# Substitutions in a nanobody against a Solidesulfovibrio AAA domain protein

The starting design is a 115-residue nanobody directed at a NadR/Ttd14 AAA domain-containing protein from Solidesulfovibrio, possibly a single domain of it.

Target: MTADELQEAIWRVDGIRVVIFTDAVTPLPFNEAWSDAFPGDRTVAEYRQARLRQLTDAGIGYAILDGTFEAPSNRIVLQALRASYKQNGAFG

Starting nanobody: EVQLVESGGGLVQTGDSLRLSCAASGSTFRIYVMAWFRQAPGKQRELVARVIGSSIIEYADFAKVRFTISRDTAKQTVYLQMSSLRPEDTAVYYCAVLVQNRRYWGQGTQVTVSS

Modelled complex:
């Protein structure tokens, strides 16, 4: 699974824009299969720990972008982050 | 240090087309996202379109049909082709880039669409 493929899978399943800082052609050492969106009442910090930890463990950098091209606070809930994409006209 | 220079804005009539350009300079690191935002007077800045990684392109709903984003990686330049312009498209258009974990914004280029 490449960085582009994982970024699209995260967007499709979780509705969160994650940008992965690695070579687009290098396969990620990432073995994650999600079928459900991470709960909206959980924080960004919890999301990082639950679903993005494998990137950190592999030494792979990433950023989360909100609807205004900014990093979200780790303390907000995913419902608020997801809403930022719609409120700012982001993503059709 | 990354610098962004937008160009291509101007005053046009309803139904016209414009092509915006944004050239990034000064980066020794890979640019992971290149994007266009716009801000009309009295409104919040909103996403128009962006390119993520090598191949991911996303559009705001209002831009899907009439606007096309493209990227020239060799020139580190992103373009926005705007067609069938309407007065509602009047705004300052901003280029934005993500270089690793840092975000950079251009100064903006004015697009004004008269009826």
């Amino acid at each position: 699974m490449t960085a582009d493929e994982l970024q699209e899978a995260i967007w499709r399943v979780d509705g969160i824009r994650v940008v992965i800082f690695t070579d687009a052609v290098t396969p990620l050492p990432f073995n994650e299969a999600w079928s459900d969106a991470f709960p909206g009442d959980r924080t960004v910090a919890e999301y990082r720990q639950a679903r993005l930890r494998q990137l950190t463990d592999a030494g792979i950098g990433y950023a989360i972008l909100d609807g205004t091209f900014e990093a979200p606070s780790n303390r907000i809930v995913l419902q608020a982050l997801r809403a930022s994409y719609k409120q700012n006209g982001a993503f059709g | 240090e990354v610098q962004l220079v937008e160009s291509g804005g101007g005053l046009v009539q309803t139904g016209d087309s414009l092509r915006l350009s944004c050239a990034a300079s000064g980066s020794t690191f890979r640019i992971y996202v290149m994007a266009w935002f716009r801000q009309a007077p009295g409104k919040q800045r909103e996403l128009v379109a962006r390119v993520i990684g090598s191949s991911i392109i996303e559009y705001a709903d209002f831009a899907k049909v009439r606007f096309t984003i493209s990227r020239d990686t060799a020139k580190q330049t992103v373009y926005l082709q705007m067609s069938s312009l309407r007065p509602e498209d009047t705004a300052v258009y901003y280029c934005a880039v993500l270089v690793q974990n840092r975000r950079y914004w251009g100064q903006g280029t004015q697009v004004t669409v008269s009826s």

Numbering is sequential along each chain, with no antibody scheme. The nanobody's CDR1 and CDR3 cover the target's strand residues Val19 and neighbouring Phe21, and join framework side chains around its loop residue Phe69. CDR2 reaches the target's helical Asp4 and Glu8. Binder Glu58 and Arg103 form salt bridges with target Arg17 and Glu70, respectively.

All structures and effects here are model predictions, untested by experiment. Every substitution is in the binder, and each variant is compared with the baseline, the best design so far.

## 1. Positions 33 and 54

Changing valine 33 to alanine and serine 54 to glycine is predicted to strengthen binding, and both are carried forward. Ala33 still touches target Val19 and Phe69, while Gly54 hydrogen-bonds to target Asp4 through its backbone. Binder Ala35 and Leu98 now reach Phe69 too, suggesting that smaller side chains allow closer seating.

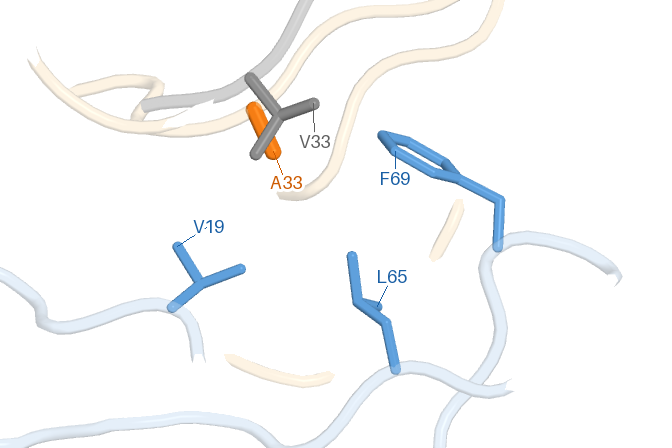
Valine 33 to alanine beside Val19, Leu65 and Phe69, with the old side chain gray, the new one orange and target residues blue. Throughout, dashed lines are the polar contacts of just the one model drawn; only those that persist from model to model count as bonds in the text.

## 2. Positions 28, 53 and 55

Threonine 28 to isoleucine, glycine 53 to proline and serine 55 to asparagine together come out far behind in the prediction. Position 28 makes no stable contact either way. Pro53 gains contacts with target Gln7 and Val19, but Asn55 loses serine's hydrogen bonds to target Asp4, and binder Arg30 loses its salt bridge to Asp23. The lost polar contacts probably outweigh the gains.

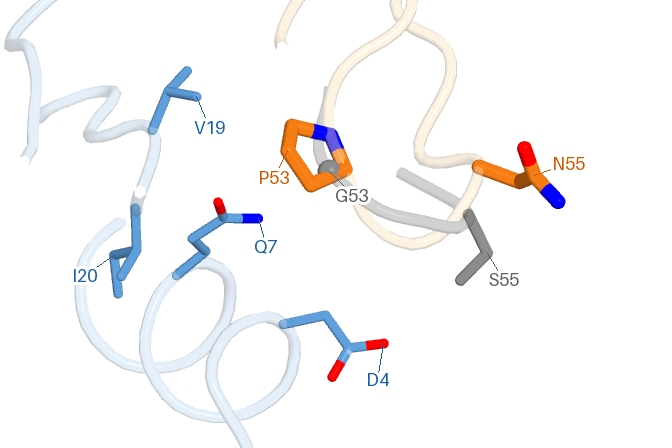
Glycine 53 to proline and serine 55 to asparagine, with target Asp4, Gln7 and Val19.

## 3. Positions 32 and 97

With tyrosine 32 to serine and valine 97 to tryptophan, the variant is expected to be a weaker binder. Ser32 keeps target Phe21 but loses Thr22, and Trp97, like valine, only grazes Phe69. Binder Arg30 gains contacts nearby, perhaps too little to replace an aromatic ring.

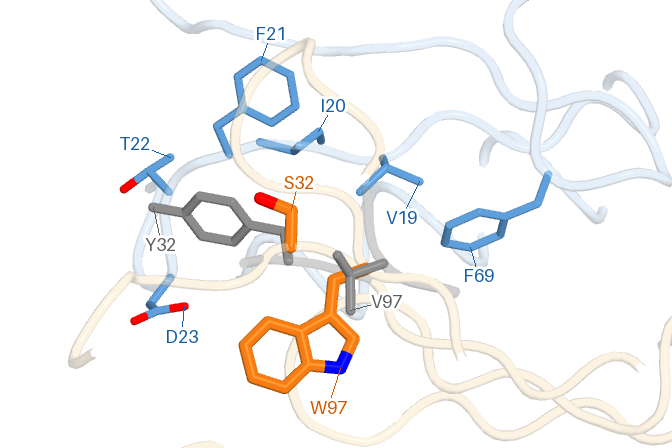
Tyrosine 32 to serine and valine 97 to tryptophan, with target Phe21, Thr22 and Phe69.

## 4. Positions 30, 55 and 56

Substituting arginine 30 to proline, serine 55 to alanine and isoleucine 56 to arginine is expected to reduce affinity sharply. No reliable complex emerges. In the baseline, Arg30 pairs with target Asp23, Ser55 hydrogen-bonds to Asp4 and Ile56 lies along the helix, so any of these losses could matter.

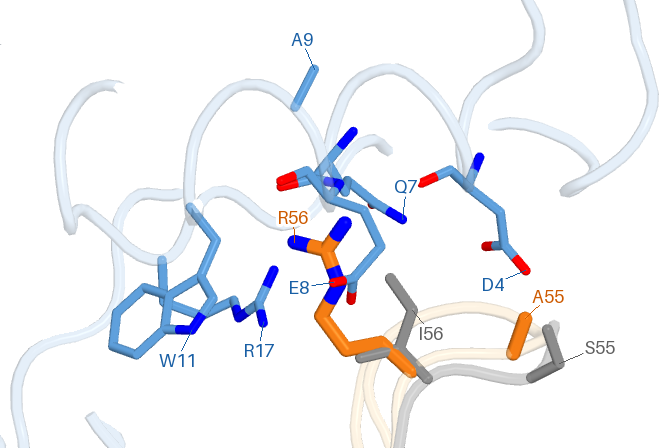
Isoleucine 56 to arginine and serine 55 to alanine, overlaid on the baseline pose near target Asp4, Gln7 and Glu8.

## 5. Positions 53 and 100

Glycine 53 to proline with glutamine 100 to serine is predicted to weaken binding greatly, leaving the placement uncertain. Both original residues only brush the target, so contacts explain little. Pro53 also appears in variant 2, and its rigid ring may distort CDR2.

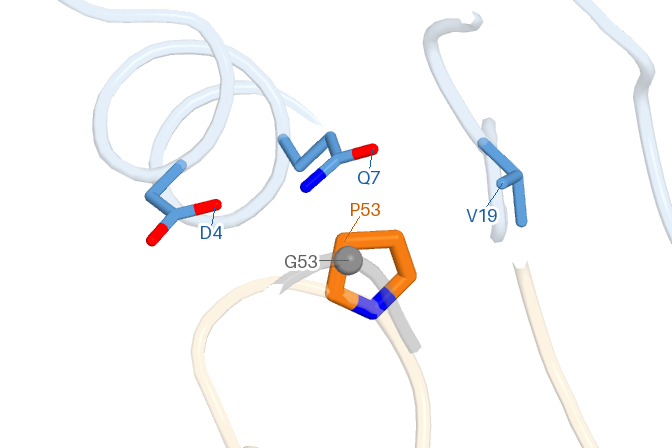
Glycine 53 to proline near target Asp4, Gln7 and Val19.

## 6. Positions 96 and 103

Alanine 96 to tryptophan plus arginine 103 to lysine comes out far behind in the prediction, without a dependable binding geometry. Ala96 sits against target Phe69, where an indole may not fit. Arg103 lies against Phe69, pairs with Glu70 and hydrogen-bonds to the Thr68 backbone, a combination that lysine's single amine would struggle to reproduce.

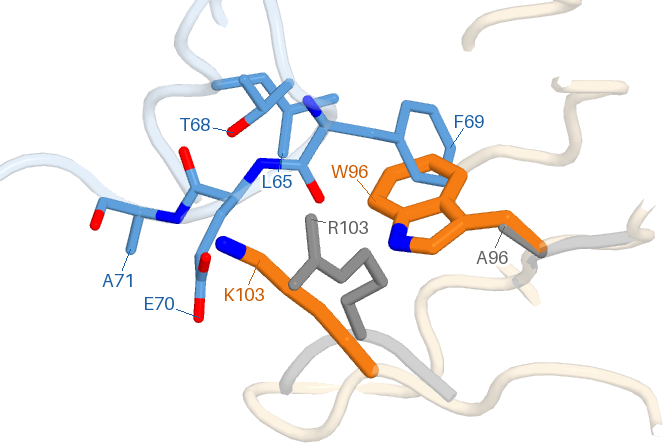
Arginine 103 to lysine and alanine 96 to tryptophan, overlaid on the baseline pose near target Thr68, Phe69 and Glu70.

## 7. Positions 33, 54 and 103

A much weaker binder is expected from alanine 33 to valine, glycine 54 to serine and arginine 103 to proline. It cannot be positioned with confidence. The first two restore starting residues compatible with a docked complex, so suspicion falls on proline, which offers target Thr68 and Glu70 neither a hydrogen-bond donor nor a charge.

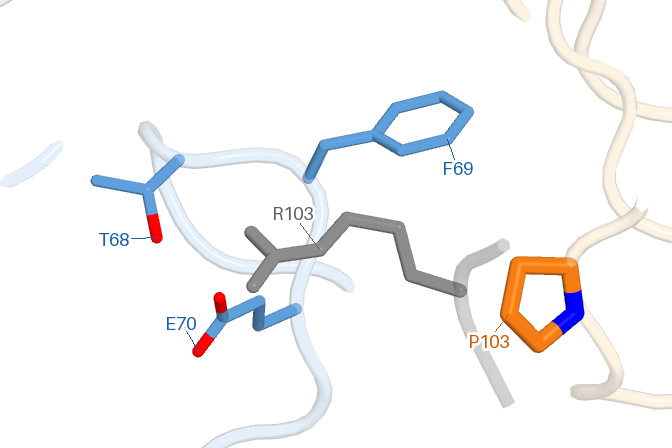
Arginine 103 to proline beside target Thr68, Phe69 and Glu70.

## 8. Positions 33 and 54

Alanine 33 to valine with glycine 54 to arginine is expected to reduce affinity. Both positions keep their contacts, but binder Ala35 and Leu98 lose target Phe69, and binder Arg50 leaves Arg17. The change at Phe69 mirrors variant 1, suggesting that valine holds the surfaces apart, though position 54 changes both times.

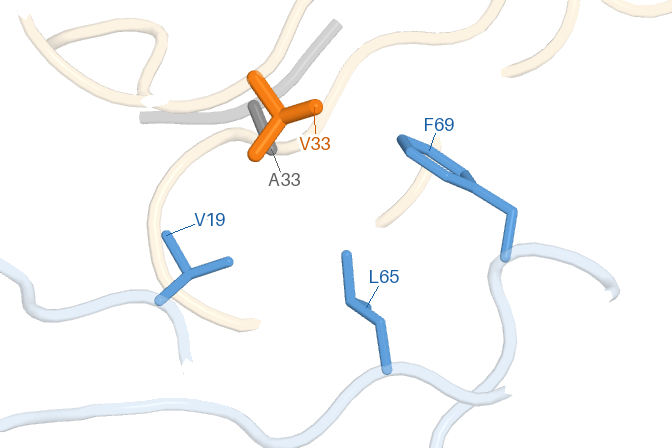
Alanine 33 to valine beside target Val19, Leu65 and Phe69.

## 9. Positions 52 and 103

Together, isoleucine 52 to threonine and arginine 103 to histidine are predicted to weaken binding severely, and no convincing arrangement results. Threonine puts a hydroxyl where isoleucine rests on target Arg17 and Val19. Histidine, shorter and mostly neutral, is probably a poor partner for target Glu70.

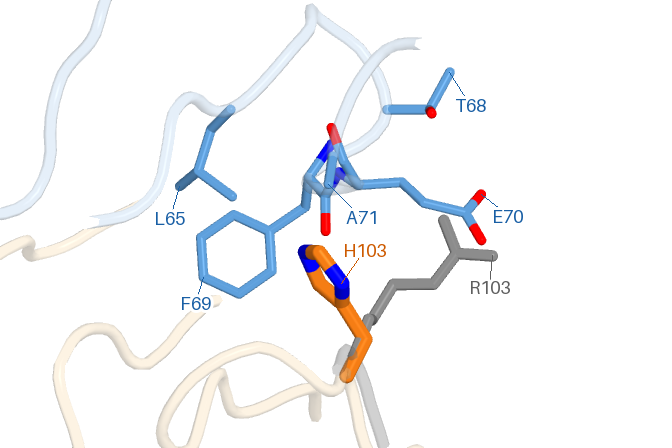
Arginine 103 to histidine, overlaid on the baseline pose near target Thr68, Phe69 and Glu70.

## 10. Positions 57, 100 and 101

Isoleucine 57 to lysine, glutamine 100 to serine and asparagine 101 to glutamate are expected to enhance affinity, and all three join the baseline. Lys57 has no persistent target contact, while Ser100 and Glu101 skim the surface around target Ala63, as their predecessors do. Binder Arg50 gains a hydrogen bond to the target's Asp66 backbone, but no direct contact explains the improvement.

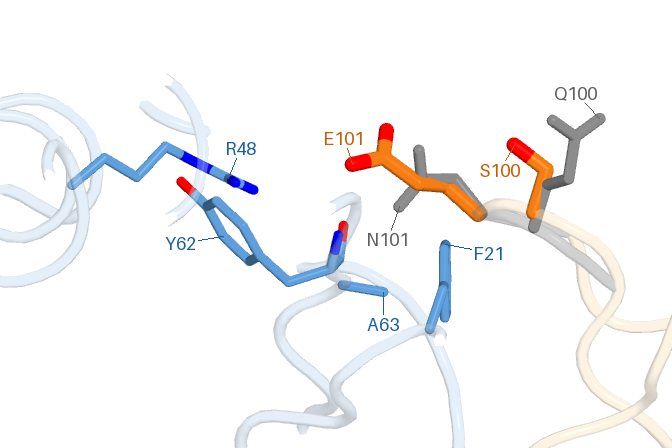
Asparagine 101 to glutamate and glutamine 100 to serine, with target Phe21, Arg48, Tyr62 and Ala63.

## 11. Positions 52, 54 and 59

The prediction puts isoleucine 52 to valine, glycine 54 to serine and tyrosine 59 to tryptophan far behind. Val52 retains target Arg17 and Val19, Ser54 hydrogen-bonds to Asp4, and position 59 stays marginal. However, binder Ser55 loses its backbone bond to Asp4, Ile56 loses Gln7 and Arg50 loses Arg17, suggesting a loosened CDR2 despite gains in the other loops.

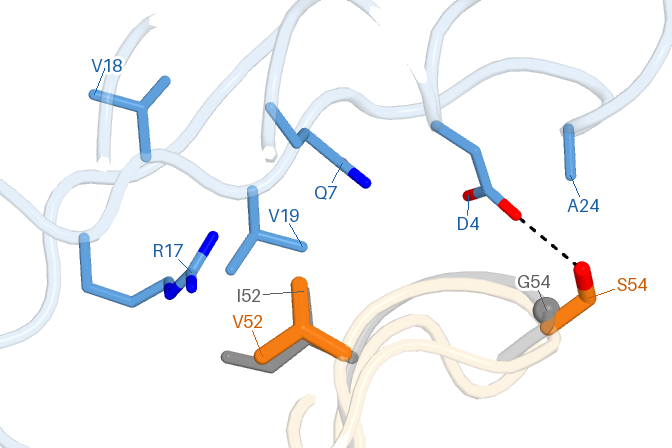
Isoleucine 52 to valine and glycine 54 to serine, with target Asp4, Arg17 and Val19.

## 12. Positions 33 and 103

Combining alanine 33 to valine with arginine 103 to lysine is expected to give a far weaker binder. Lys103 preserves the salt bridge to target Glu70 but loses the hydrogen bond to Thr68's backbone, so charge alone seems insufficient. Val33 may share the blame, as binder Leu98 also loses Val19 and Arg50 loses Arg17 and Phe69.

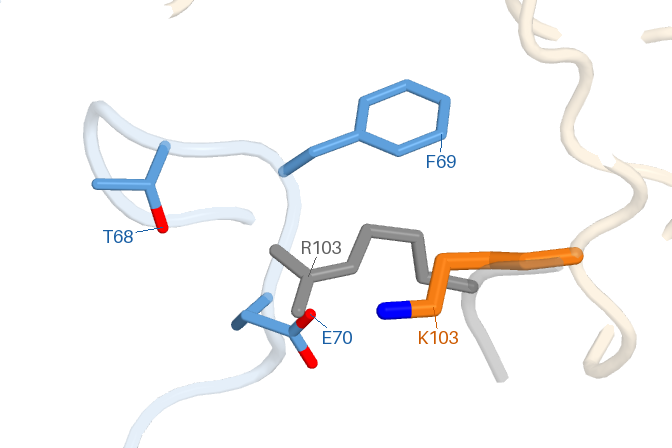
Arginine 103 to lysine beside target Thr68, Phe69 and Glu70.

## 13. Positions 59 and 103

Tyrosine 59 to isoleucine and arginine 103 to leucine are predicted to weaken binding markedly, with no trustworthy orientation. Tyr59 hardly meets the target, making position 103 the likelier cause: leucine could cover target Phe69 but cannot hydrogen-bond to Thr68 or Glu70 through its side chain.

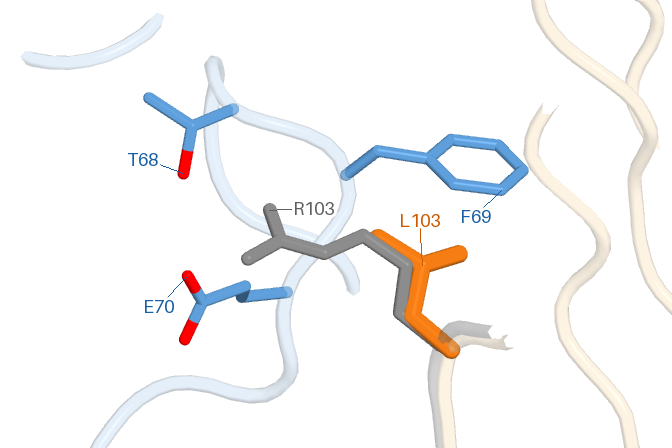
Arginine 103 to leucine, overlaid on the baseline pose near target Thr68, Phe69 and Glu70.

## 14. Positions 56 and 58

A steep drop in affinity is expected from isoleucine 56 to phenylalanine and glutamate 58 to tyrosine. The complex is too uncertain to read. Tyrosine removes the charge paired with target Arg17, and phenylalanine may crowd the helix at Asp4, Gln7 and Glu8.

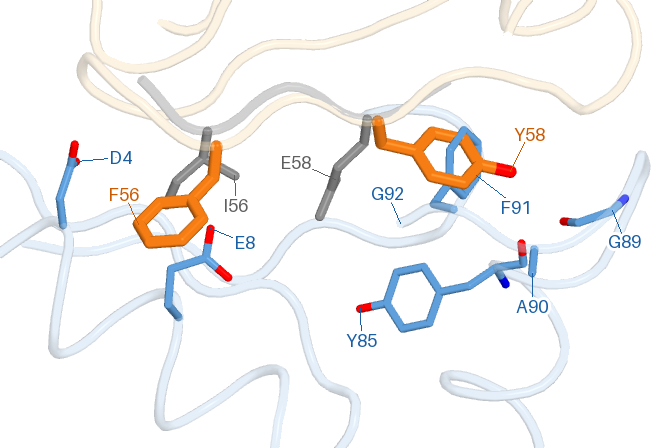
Isoleucine 56 to phenylalanine and glutamate 58 to tyrosine, overlaid on the baseline pose near target Asp4, Glu8 and Phe91.

## 15. Positions 54, 56 and 100

Glycine 54 to asparagine, isoleucine 56 to leucine and serine 100 to isoleucine come out behind in the prediction. Asn54 loses the backbone bond to target Asp4, Leu56 keeps only Glu8, and Ile100 stays peripheral. Binder Glu101 gains a salt bridge to target Arg48, apparently not enough to offset the looser hold on the helix.

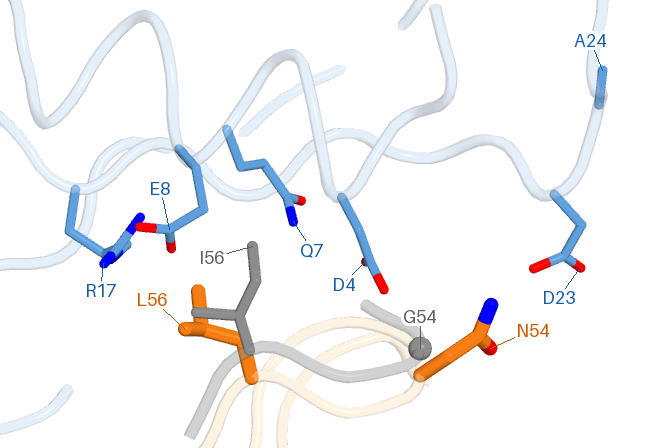
Isoleucine 56 to leucine and glycine 54 to asparagine, with target Asp4, Gln7 and Glu8.

## 16. Positions 35 and 96

Changing alanine 35 to phenylalanine and alanine 96 to phenylalanine is expected to reduce affinity drastically and yields no credible docking. Both methyl groups touch target Phe69 in the baseline, so the new rings probably fill the space that Phe69 needs.

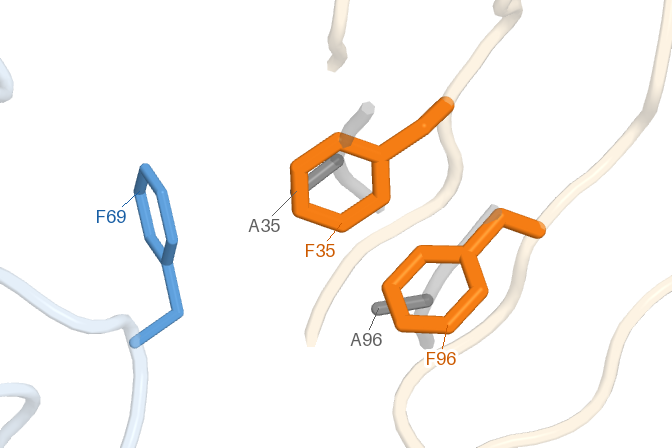
Alanine 35 to phenylalanine and alanine 96 to phenylalanine around target Phe69.

## 17. Positions 32 and 98

With tyrosine 32 to valine and leucine 98 to phenylalanine, predicted binding is much weaker. Val32 trades target Thr22 for Val19, while Phe98 gives up Val19 and Phe21 for Ala63 and Glu70. Binder Ala33 loses Val19 and Arg30 loses Asp23, suggesting a poorer fit across the strand.

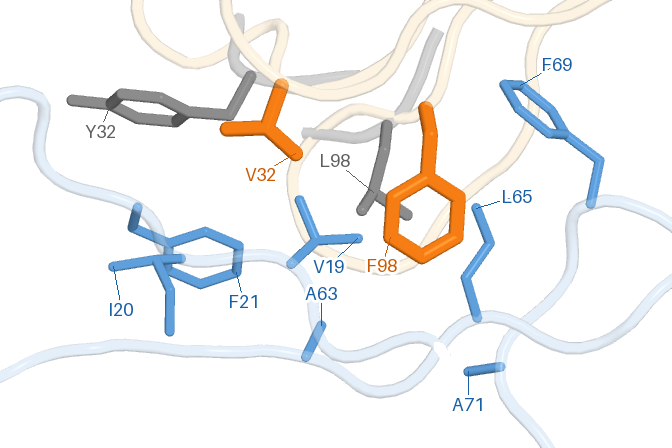
Leucine 98 to phenylalanine and tyrosine 32 to valine, with target Val19, Phe21, Leu65 and Phe69.

## 18. Positions 98 and 103

Leucine 98 to phenylalanine with arginine 103 to tryptophan falls far behind in the prediction, with no well-defined complex. Leu98 spans target Val19, Phe21, Leu65 and Phe69, a fit the larger ring may spoil, and tryptophan forfeits the salt bridge to Glu70.

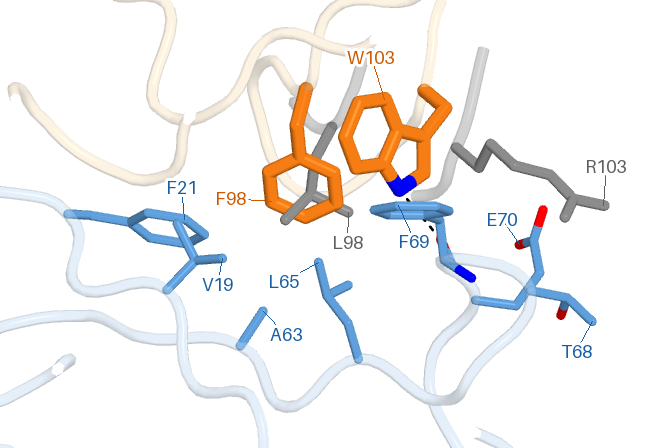
Leucine 98 to phenylalanine and arginine 103 to tryptophan, with target Val19, Phe21, Phe69 and Glu70.

## The final design and what the target favors

The best design is variant 10, which differs from the start by Ala33, Gly54, Lys57, Ser100 and Glu101. Its interface is modelled confidently, and it is expected to bind much more strongly than the starting nanobody.

Final nanobody: EVQLVESGGGLVQTGDSLRLSCAASGSTFRIYAMAWFRQAPGKQRELVARVIGGSIKEYADFAKVRFTISRDTAKQTVYLQMSSLRPEDTAVYYCAVLVSERRYWGQGTQVTVSS

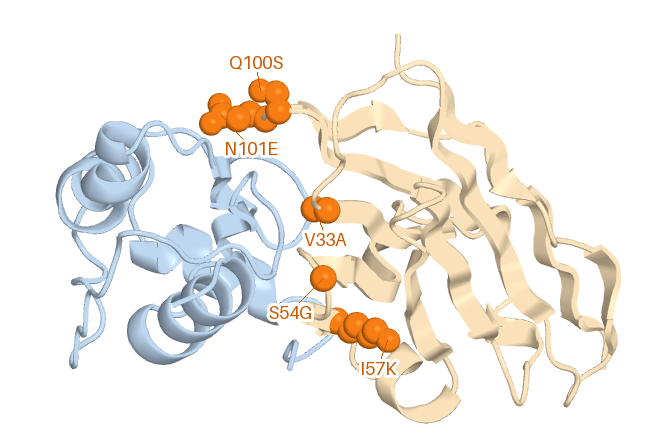
The final complex, with the target pale blue, the binder pale orange and side chains that differ from the start as orange spheres.

The predictions favor a close hydrophobic fit around target Phe69 and Val19: small alanines at binder positions 33, 35 and 96, framework Phe37 alongside, and Leu98 and Tyr32 extending to target Phe21. At binder position 103 they favor arginine, which combines packing with bonds to target Glu70 and the Thr68 backbone. Every variant replacing it falls far behind.

In CDR2, the preferred pattern is flexible glycines at 53 and 54, the Ser55 hydroxyl for target Asp4, branched isoleucines at 52 and 56, and acidic Glu58 for target Arg17. In CDR1, basic Arg30 complements target Asp23. The peripheral positions 57, 100 and 101 accept polar or charged residues.

The predictions argue against added bulk around target Phe69, proline in CDR2 and trading established polar bonds for peripheral contacts. Because every variant combines substitutions, each single-position preference remains an inference.